Side-chain preferences of an antibody Fv modelled against CheW

The target was CheW, a chemotaxis coupling protein from Bacillota. All structures and outcomes reported here were computationally predicted, and none was tested experimentally.

Target sequence: MSVQLVVFALGTDEYGIDISTINGILRAKKFKIQSLPDTDKSIEGIINLRGQINYIFNLRTKFNLVKKEFLEESKFIMLNVNGSTTGCIVDEVTDIVKLDDQDIQLAPEFINTCSSSYITGIGKLEDRMIIILDPQKIFAKEINLIE

Starting Fv: VH: QVQLQQSGPGLVKPSGTLSLTCAVSGASSSSNYTLSWVRQSPGRGLEWIGGIDSSGTTNYSPSLKSRVTMSVDQPKNQFSLHLTSVTAADTAVYYCARRNVVIVYWGQGTLVTVSS VL: DIQLTQSPSSLSVSVGDRVTITCRASQAIDDEFAWYQQKPGKAPKLLLYAIDIRQSGVPSRFSGSGSGTDFTLTISSLQPEDFATYYCQHNYGRTFFGGGTKVEIK

This is the structural model for those sequences.
Amino acid sequence: MSVQLVVFALGTDEYGIDISTINGILRAKKFKIQSLPDTDKSIEGIINLRGQINYIFNLRTKFNLVKKEFLEESKFIMLNVNGSTTGCIVDEVTDIVKLDDQDIQLAPEFINTCSSSYITGIGKLEDRMIIILDPQKIFAKEINLIE
Amino acid sequence: QVQLQQSGPGLVKPSGTLSLTCAVSGASSSSNYTLSWVRQSPGRGLEWIGGIDSSGTTNYSPSLKSRVTMSVDQPKNQFSLHLTSVTAADTAVYYCARRNVVIVYWGQGTLVTVSS
Amino acid sequence: DIQLTQSPSSLSVSVGDRVTITCRASQAIDDEFAWYQQKPGKAPKLLLYAIDIRQSGVPSRFSGSGSGTDFTLTISSLQPEDFATYYCQHNYGRTFFGGGTKVEIK
């Protein structure tokens, strides 16, 4: 069995999301993100994409990482989460890779805290380690808050 | 491991119907995708004919929409192209292509000649 | 409908040359923009998606840039296997192809 991932960076760490859950990849600099008052901090705001409102999540905030200004190479990865189109902003899209089962080490429970179940495993590619995420689980809490 | 295998006749009489099938293997049935048909006349560029997405929605090239239909046999994962009232201008290599957003897989191509 | 105009329609170049191919859209388009390579008798091969994202296995000598109506494919140092025809593509419900650019020896 194999999985195809879009690989992206947050700082020096690489993450991967199954390509089958991705609806598009856009350059973030082309959009104005409109902030929403009184919302979860991981919700960066909304954008207008082709006449439709899309929520943009900040993965650095979700992962308790240092929040940084968006870069020239920053991208939105647009996802379909429970029928809702949403996106997350990342520092850079670095690769599109195919990994087989032997390339993936499943995340042990003791590495995942009670709120970190969205990590499905660690992909190994040459000397790179890719943290594999389940987008349906990453934003499940935040989607419920905005409904 | 996703493979697209095309089949169908390579010769069609004028005013007849061009019919092609694209069998998809190795693909997840739950993936978002669009299965498209693209043709290329000898010595010319690529021309999009139309596509059918994972929800079953079809979208056709405006110049061909009156003559084209596309369908899918979901259990067999087989996609069909029908182009009616063909003329010599429809002589081309026909490709099916499956796009899963950033990845695209192509069929082997089928030369269809419209000749009496 | 969106029209994509590629230029030049053909290039005569040598191994090691830097190659630049442009694609102009008839109106501003978003980042659902791709570049394909096609060799005679073969189906097209996707090189770049979302303007500048290389597909797995595509050499780093291939790069893409652009926004709005103007897009560019660059081959920094042409290799013998790069002699082919190149197409730009935009997707938005419908698919639009450029007319192609044939890159030839000499």

Binder residues are prefixed H: (heavy) or L: (light) and numbered sequentially along each chain, while target residues carry no prefix. In the starting design, CDR-H3 lay against I19, I22, N23 and I96, CDR-L1 met the basic residues R27, K30 and R50, and CDR-L2 covered a hydrophobic strand surface. Each variant was built on and compared with the best design so far, termed the baseline.

1. The first variant combined H:N32T in CDR-H1, where asparagine hydrogen-bonded to N23, with H:I103F in CDR-H3, where isoleucine rested on I19. Due to these mutations, the predicted interaction was severely undermined, and the baseline was kept. The Fv had no reliable placement on the target. A shorter polar group may have missed N23, or the ring may have crowded I19.

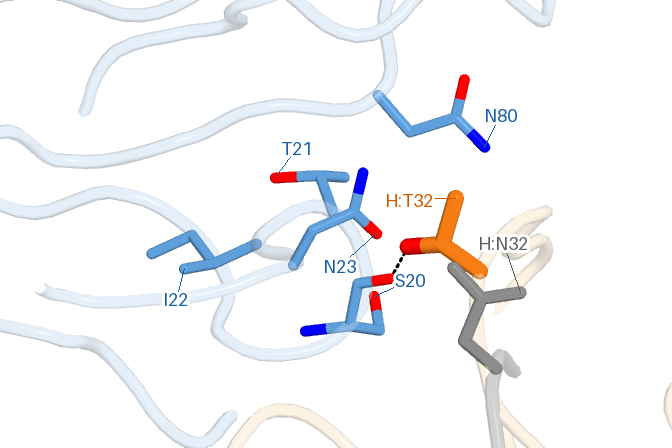
H:N32T near target T21, I22 and N23, with the old side chain gray, the new one orange and target residues blue. These views use one predicted model apiece and draw its polar contacts as dashes; only those that persist from model to model count as bonds in the text.

2. L:Y92D replaced a CDR-L3 tyrosine that lay against R50. Applied to the baseline, it disfavored predicted binding and was discarded. The aspartate made no persistent target contact. Although its charge complements arginine, the short side chain apparently did not replace the ring's contact in this setting.

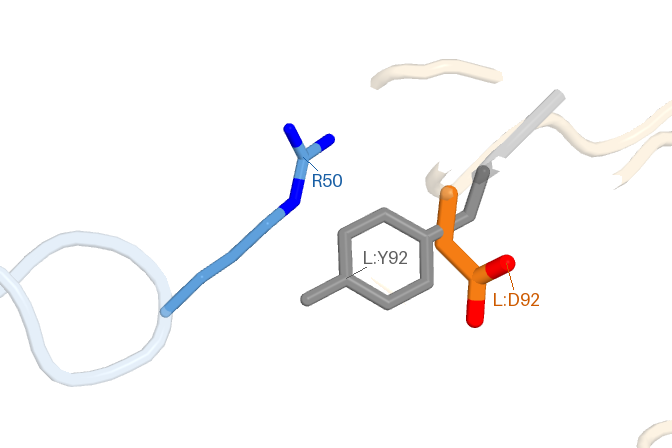
L:Y92D beside target R50.

3. L:D31S altered a CDR-L1 aspartate that contacted L26 and R27, hydrogen-bonded to the R27 backbone and formed salt bridges with R27 and K30. It was paired with L:Y49E, at a framework tyrosine grazing G24 and I25. With both, the Fv likely ranked far below the baseline as a binder, and neither was retained. No dependable pose emerged. Losing the salt bridges and placing a charge near nonpolar I25 were both plausible causes.

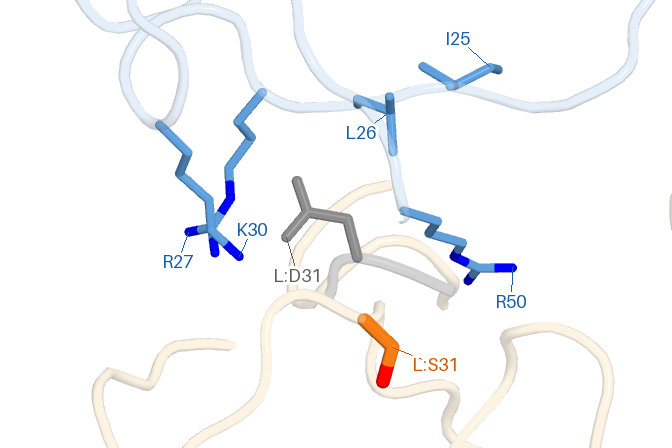
L:D31S near target L26, R27 and K30, with the variant superimposed on the earlier design's pose.

4. H:I103D changed the isoleucine on I19, while L:E32N changed a CDR-L1 glutamate in marginal contact with N23, G24 and R50. Due to this pair, the modelled interaction was greatly weakened, and the baseline stood. H:D103 hydrogen-bonded to Q4 instead of covering I19, and L:N32 only skimmed R50. New contacts appeared at G24 and R27, but H:Y105 lost its bond to Q4 and L:I53 left I96. The polar gain may not have repaid the lost hydrophobic packing.

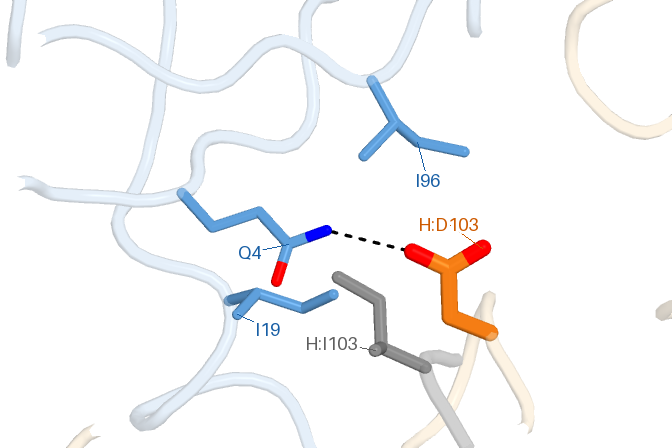
H:I103D among target Q4, I19 and I96.

5. H:V101G removed a CDR-H3 side chain lying against I22 and N23, and L:E32F replaced the loosely engaged glutamate. Applied together, they favored predicted binding and formed the new baseline. The glycine retained only faint contact, whereas L:F32 settled against L26 and R50. L:S56 also reached I96, although the H:Y105 bond to Q4 was lost. An aromatic ring can cover both leucine and the flat end of arginine, which may explain the gain, but neither mutation was tested alone.

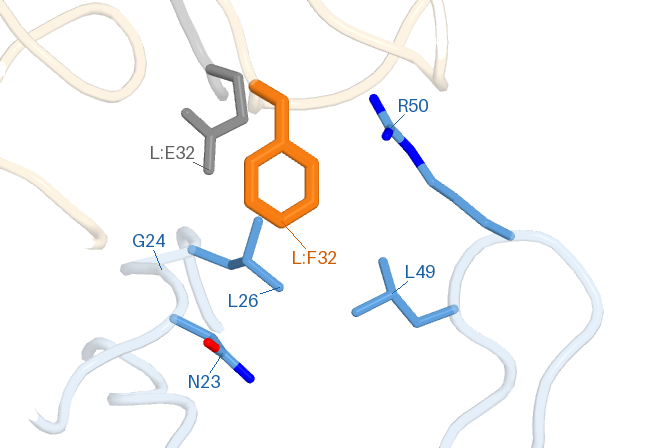
L:E32F beside target G24, L26 and R50.

6. L:D31S again removed the carboxylate bridging R27 and K30, now alongside L:S56F, at the CDR-L2 serine touching I96. With these mutations, the Fv was predicted to rank far below the baseline, which was retained. Its position on CheW was uncertain. A second such result with L:S31 cast suspicion on the missing charge, although the bulky phenylalanine could also have interfered.

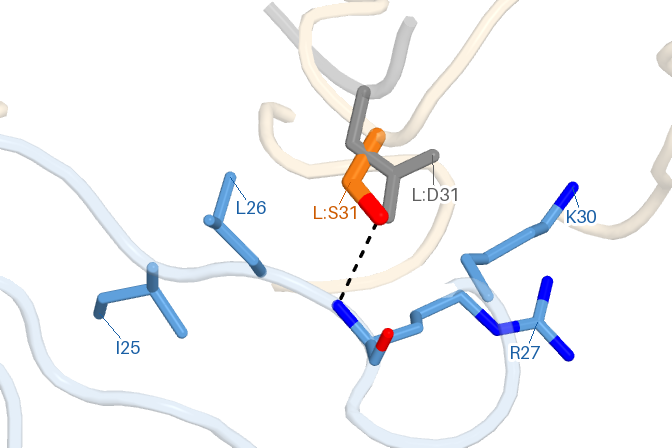
L:D31S near target L26, R27 and K30.

7. L:Q55N shortened a CDR-L2 glutamine that only brushed I96. Due to this mutation, the predicted interaction was reinforced, and the variant became the baseline. The asparagine itself made only light contact with Q4 and I96, but L:S56 gained a hydrogen bond to Q4, L:A50 met I25 and L:F32 extended onto G24. The benefit therefore seemed indirect, with the smaller amide perhaps letting the light chain seat more closely.

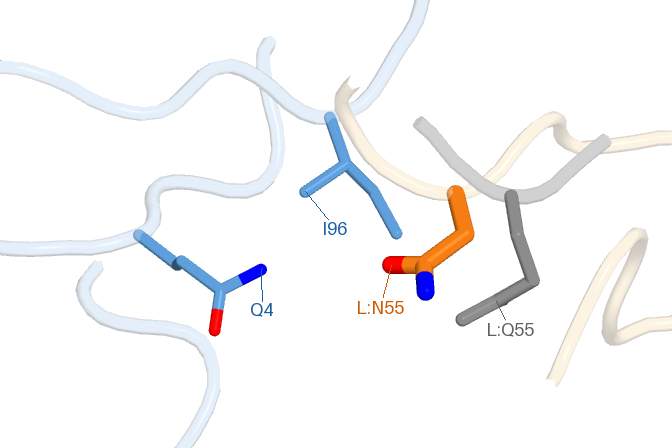
L:Q55N near target Q4 and I96.

8. L:N91M and L:Y92H changed adjacent CDR-L3 residues, of which the first hydrogen-bonded to R50 through its backbone and the second leaned against it. Applied to the baseline, they disfavored modelled binding and were dropped. L:H92 contacted R50 and bonded to it through both backbone and side chain, but L:M91 made no lasting contact. L:F32 lost R50, and L:S56 lost Q4 and I96. The local gains were apparently outweighed by losses elsewhere.

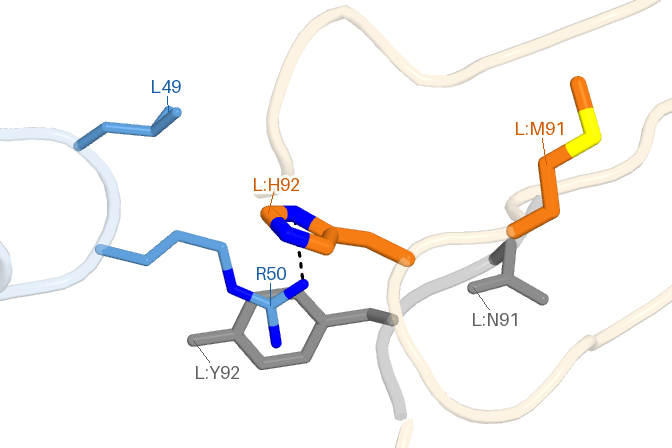
L:Y92H and L:N91M near target L49 and R50.

9. L:Y92F removed only the hydroxyl from the tyrosine against R50. With this mutation, the Fv likely ranked below the baseline as a binder, so tyrosine remained. The phenylalanine still lay against R50, and H:Y105 regained its hydrogen bond to Q4. These contacts did not explain the decline.

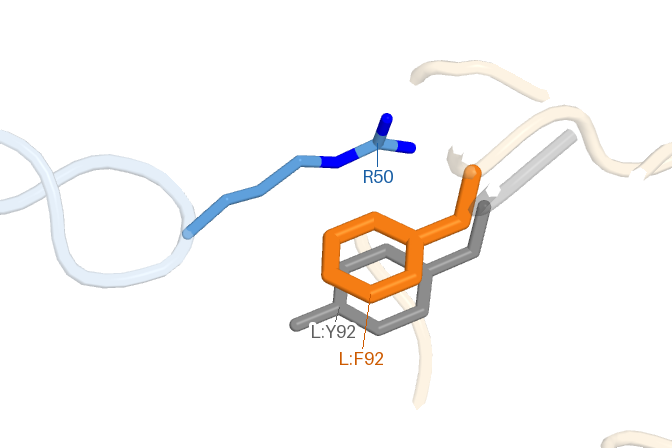
L:Y92F beside target R50.

10. L:F32H replaced the ring covering G24, L26 and R50, and L:I53A truncated the CDR-L2 isoleucine covering I25, V93 and I96. Due to these mutations, the computed interaction was strongly undermined, and both were rejected. No well-defined complex was obtained. Each reduced the nonpolar surface offered to the target's strands, a probable cost that could not be apportioned between them.

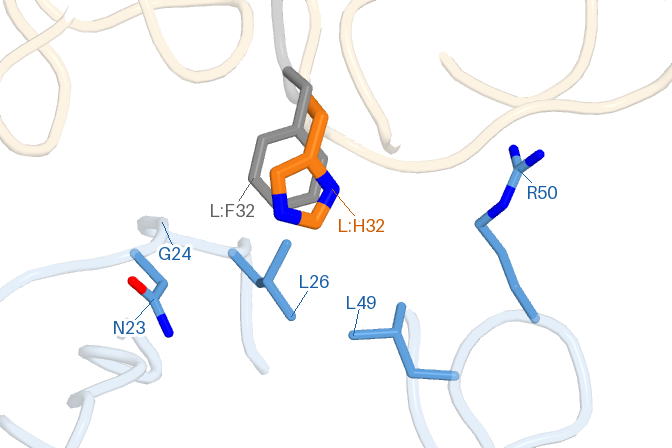
L:F32H near target G24, L26 and R50.

11. H:N32F enlarged the CDR-H1 asparagine, which by this stage only grazed N80. Applied to the baseline, it disfavored predicted binding and was not adopted. The ring made new contacts with N80 and G83. These residues offer little hydrophobic side-chain surface, so the added contact may have been a poor exchange for a polar amide.

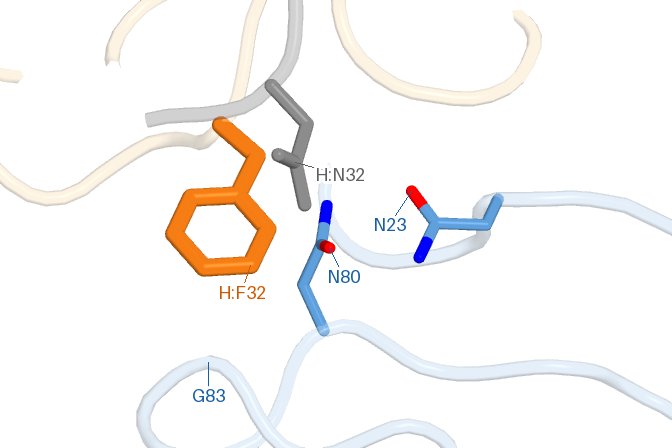
H:N32F near target N23, N80 and G83.

12. L:F32H, at the ring on G24, L26 and R50, was next paired with L:D52E, which lengthened a CDR-L2 aspartate salt-bridged to K75. With these changes, the Fv was expected to bind far more weakly than the baseline, which stayed in place. The salt bridge survived, but histidine only skimmed N23, G24 and L26, and L:S56 lost its contacts with Q4 and V97. The smaller, more polar ring was the likelier cause, although it was never tested alone.

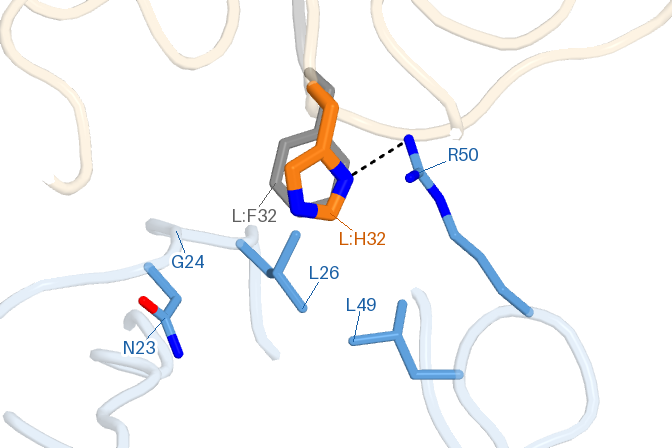
L:F32H near target N23, G24, L26 and R50.

13. L:D31M replaced the aspartate engaging R27 and K30, while L:S56L replaced a serine that now bonded to Q4 and touched I96 and V97. Due to this pair, the predicted interaction deteriorated sharply, and neither mutation was kept. The Fv could not be placed with confidence. Neither nonpolar side chain could reproduce its predecessor's polar bonds, which probably contributed.

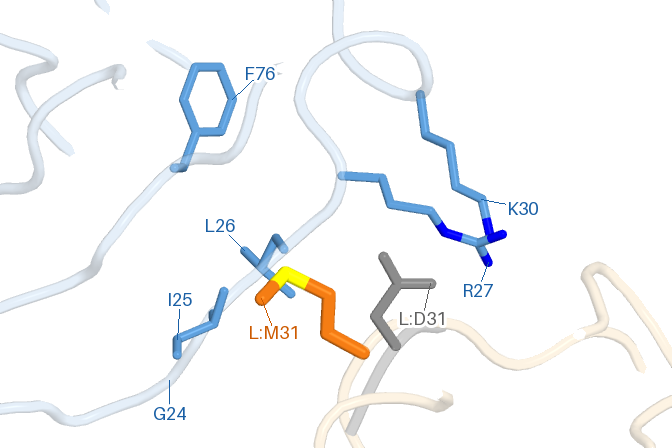
L:D31M near target L26, R27 and K30, with the variant superimposed on the earlier design's pose.

14. L:D31G removed the side chain facing R27 and K30, and L:N55D charged the residue lightly touching Q4 and I96. Applied to the baseline, they heavily disfavored predicted binding and were discarded. Again there was no reliable pose. Every replacement of L:D31 had ended this way, suggesting that its carboxylate anchored the complex, though a second mutation was always present.

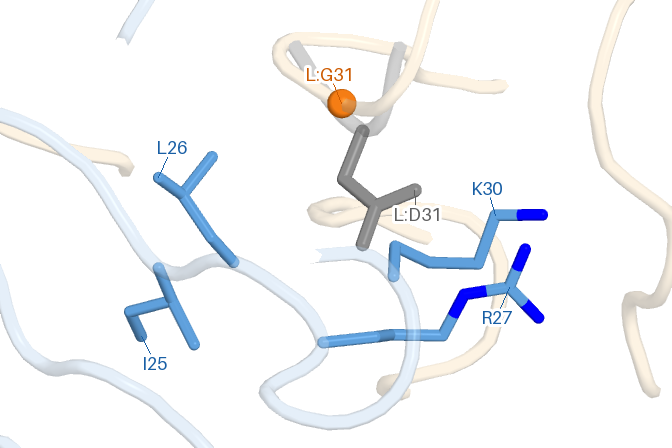
L:D31G near target L26, R27 and K30.

15. L:I53L altered the branching of the residue on I25, V93 and I96, and L:Y92D again replaced the tyrosine against R50. With both, the Fv likely ranked above the baseline as a binder, and they were carried forward. Leucine covered V93, D95 and I96, and this time the aspartate maintained contact with R50. H:Q1 gained hydrogen bonds to S2 and H:R98 one to the S20 backbone, while H:V102 and H:I103 left I19 and L:D52 lost K75. These scattered changes suggested a shift in pose. Because L:Y92D had been unfavorable alone in variant 2, its effect may have depended on the surrounding residues, or leucine may have compensated for it.

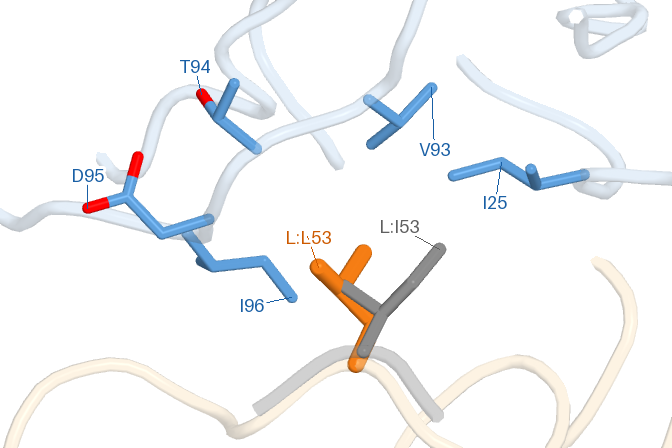
L:I53L among target I25, V93, D95 and I96.

Variant 15 was the best design overall, carrying H:V101G, L:E32F, L:I53L, L:Q55N and L:Y92D. Its interface was modelled with confidence, and it was predicted to bind far better than the starting Fv.

Final Fv: VH: QVQLQQSGPGLVKPSGTLSLTCAVSGASSSSNYTLSWVRQSPGRGLEWIGGIDSSGTTNYSPSLKSRVTMSVDQPKNQFSLHLTSVTAADTAVYYCARRNGVIVYWGQGTLVTVSS VL: DIQLTQSPSSLSVSVGDRVTITCRASQAIDDFFAWYQQKPGKAPKLLLYAIDLRNSGVPSRFSGSGSGTDFTLTISSLQPEDFATYYCQHNDGRTFFGGGTKVEIK

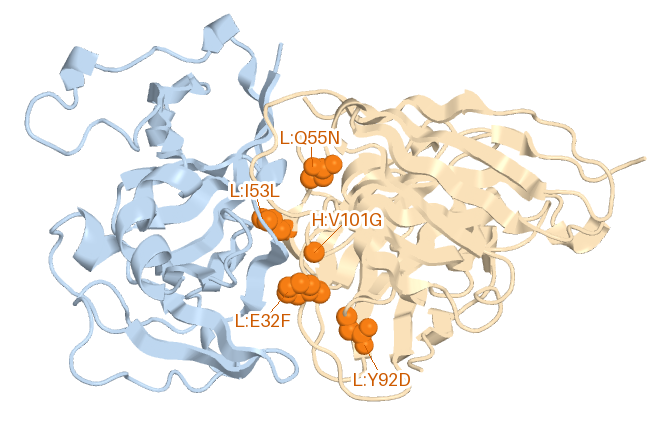
The final complex, with the target pale blue, the binder pale orange and side chains that differ from the start as orange spheres.

Taken together, the predictions favored a binder that combined acidic residues at the target's arginines with hydrophobic cover of its strands. R27 called for a carboxylate at L:31, and R50 was met by L:D30, the L:N91 backbone and L:92, where the preferred side chain appeared to depend on context. G24 and L26 suited a nonpolar aromatic ring at L:32, while V93 and I96 suited a large aliphatic residue at L:53, with L:Y49 and L:A50 covering I25. Q4 was best served by small polar residues, L:N55 and L:S56. The heavy chain added hydrogen bonds to S2 and the backbone of S20 and I22, and H:V104 covered I19.

The predictions argued against phenylalanine at H:32 or L:92. On the evidence of paired mutations only, they also argued against removing the L:31 charge, making L:32 polar, truncating L:53, enlarging L:56, or placing aspartate or phenylalanine at H:103.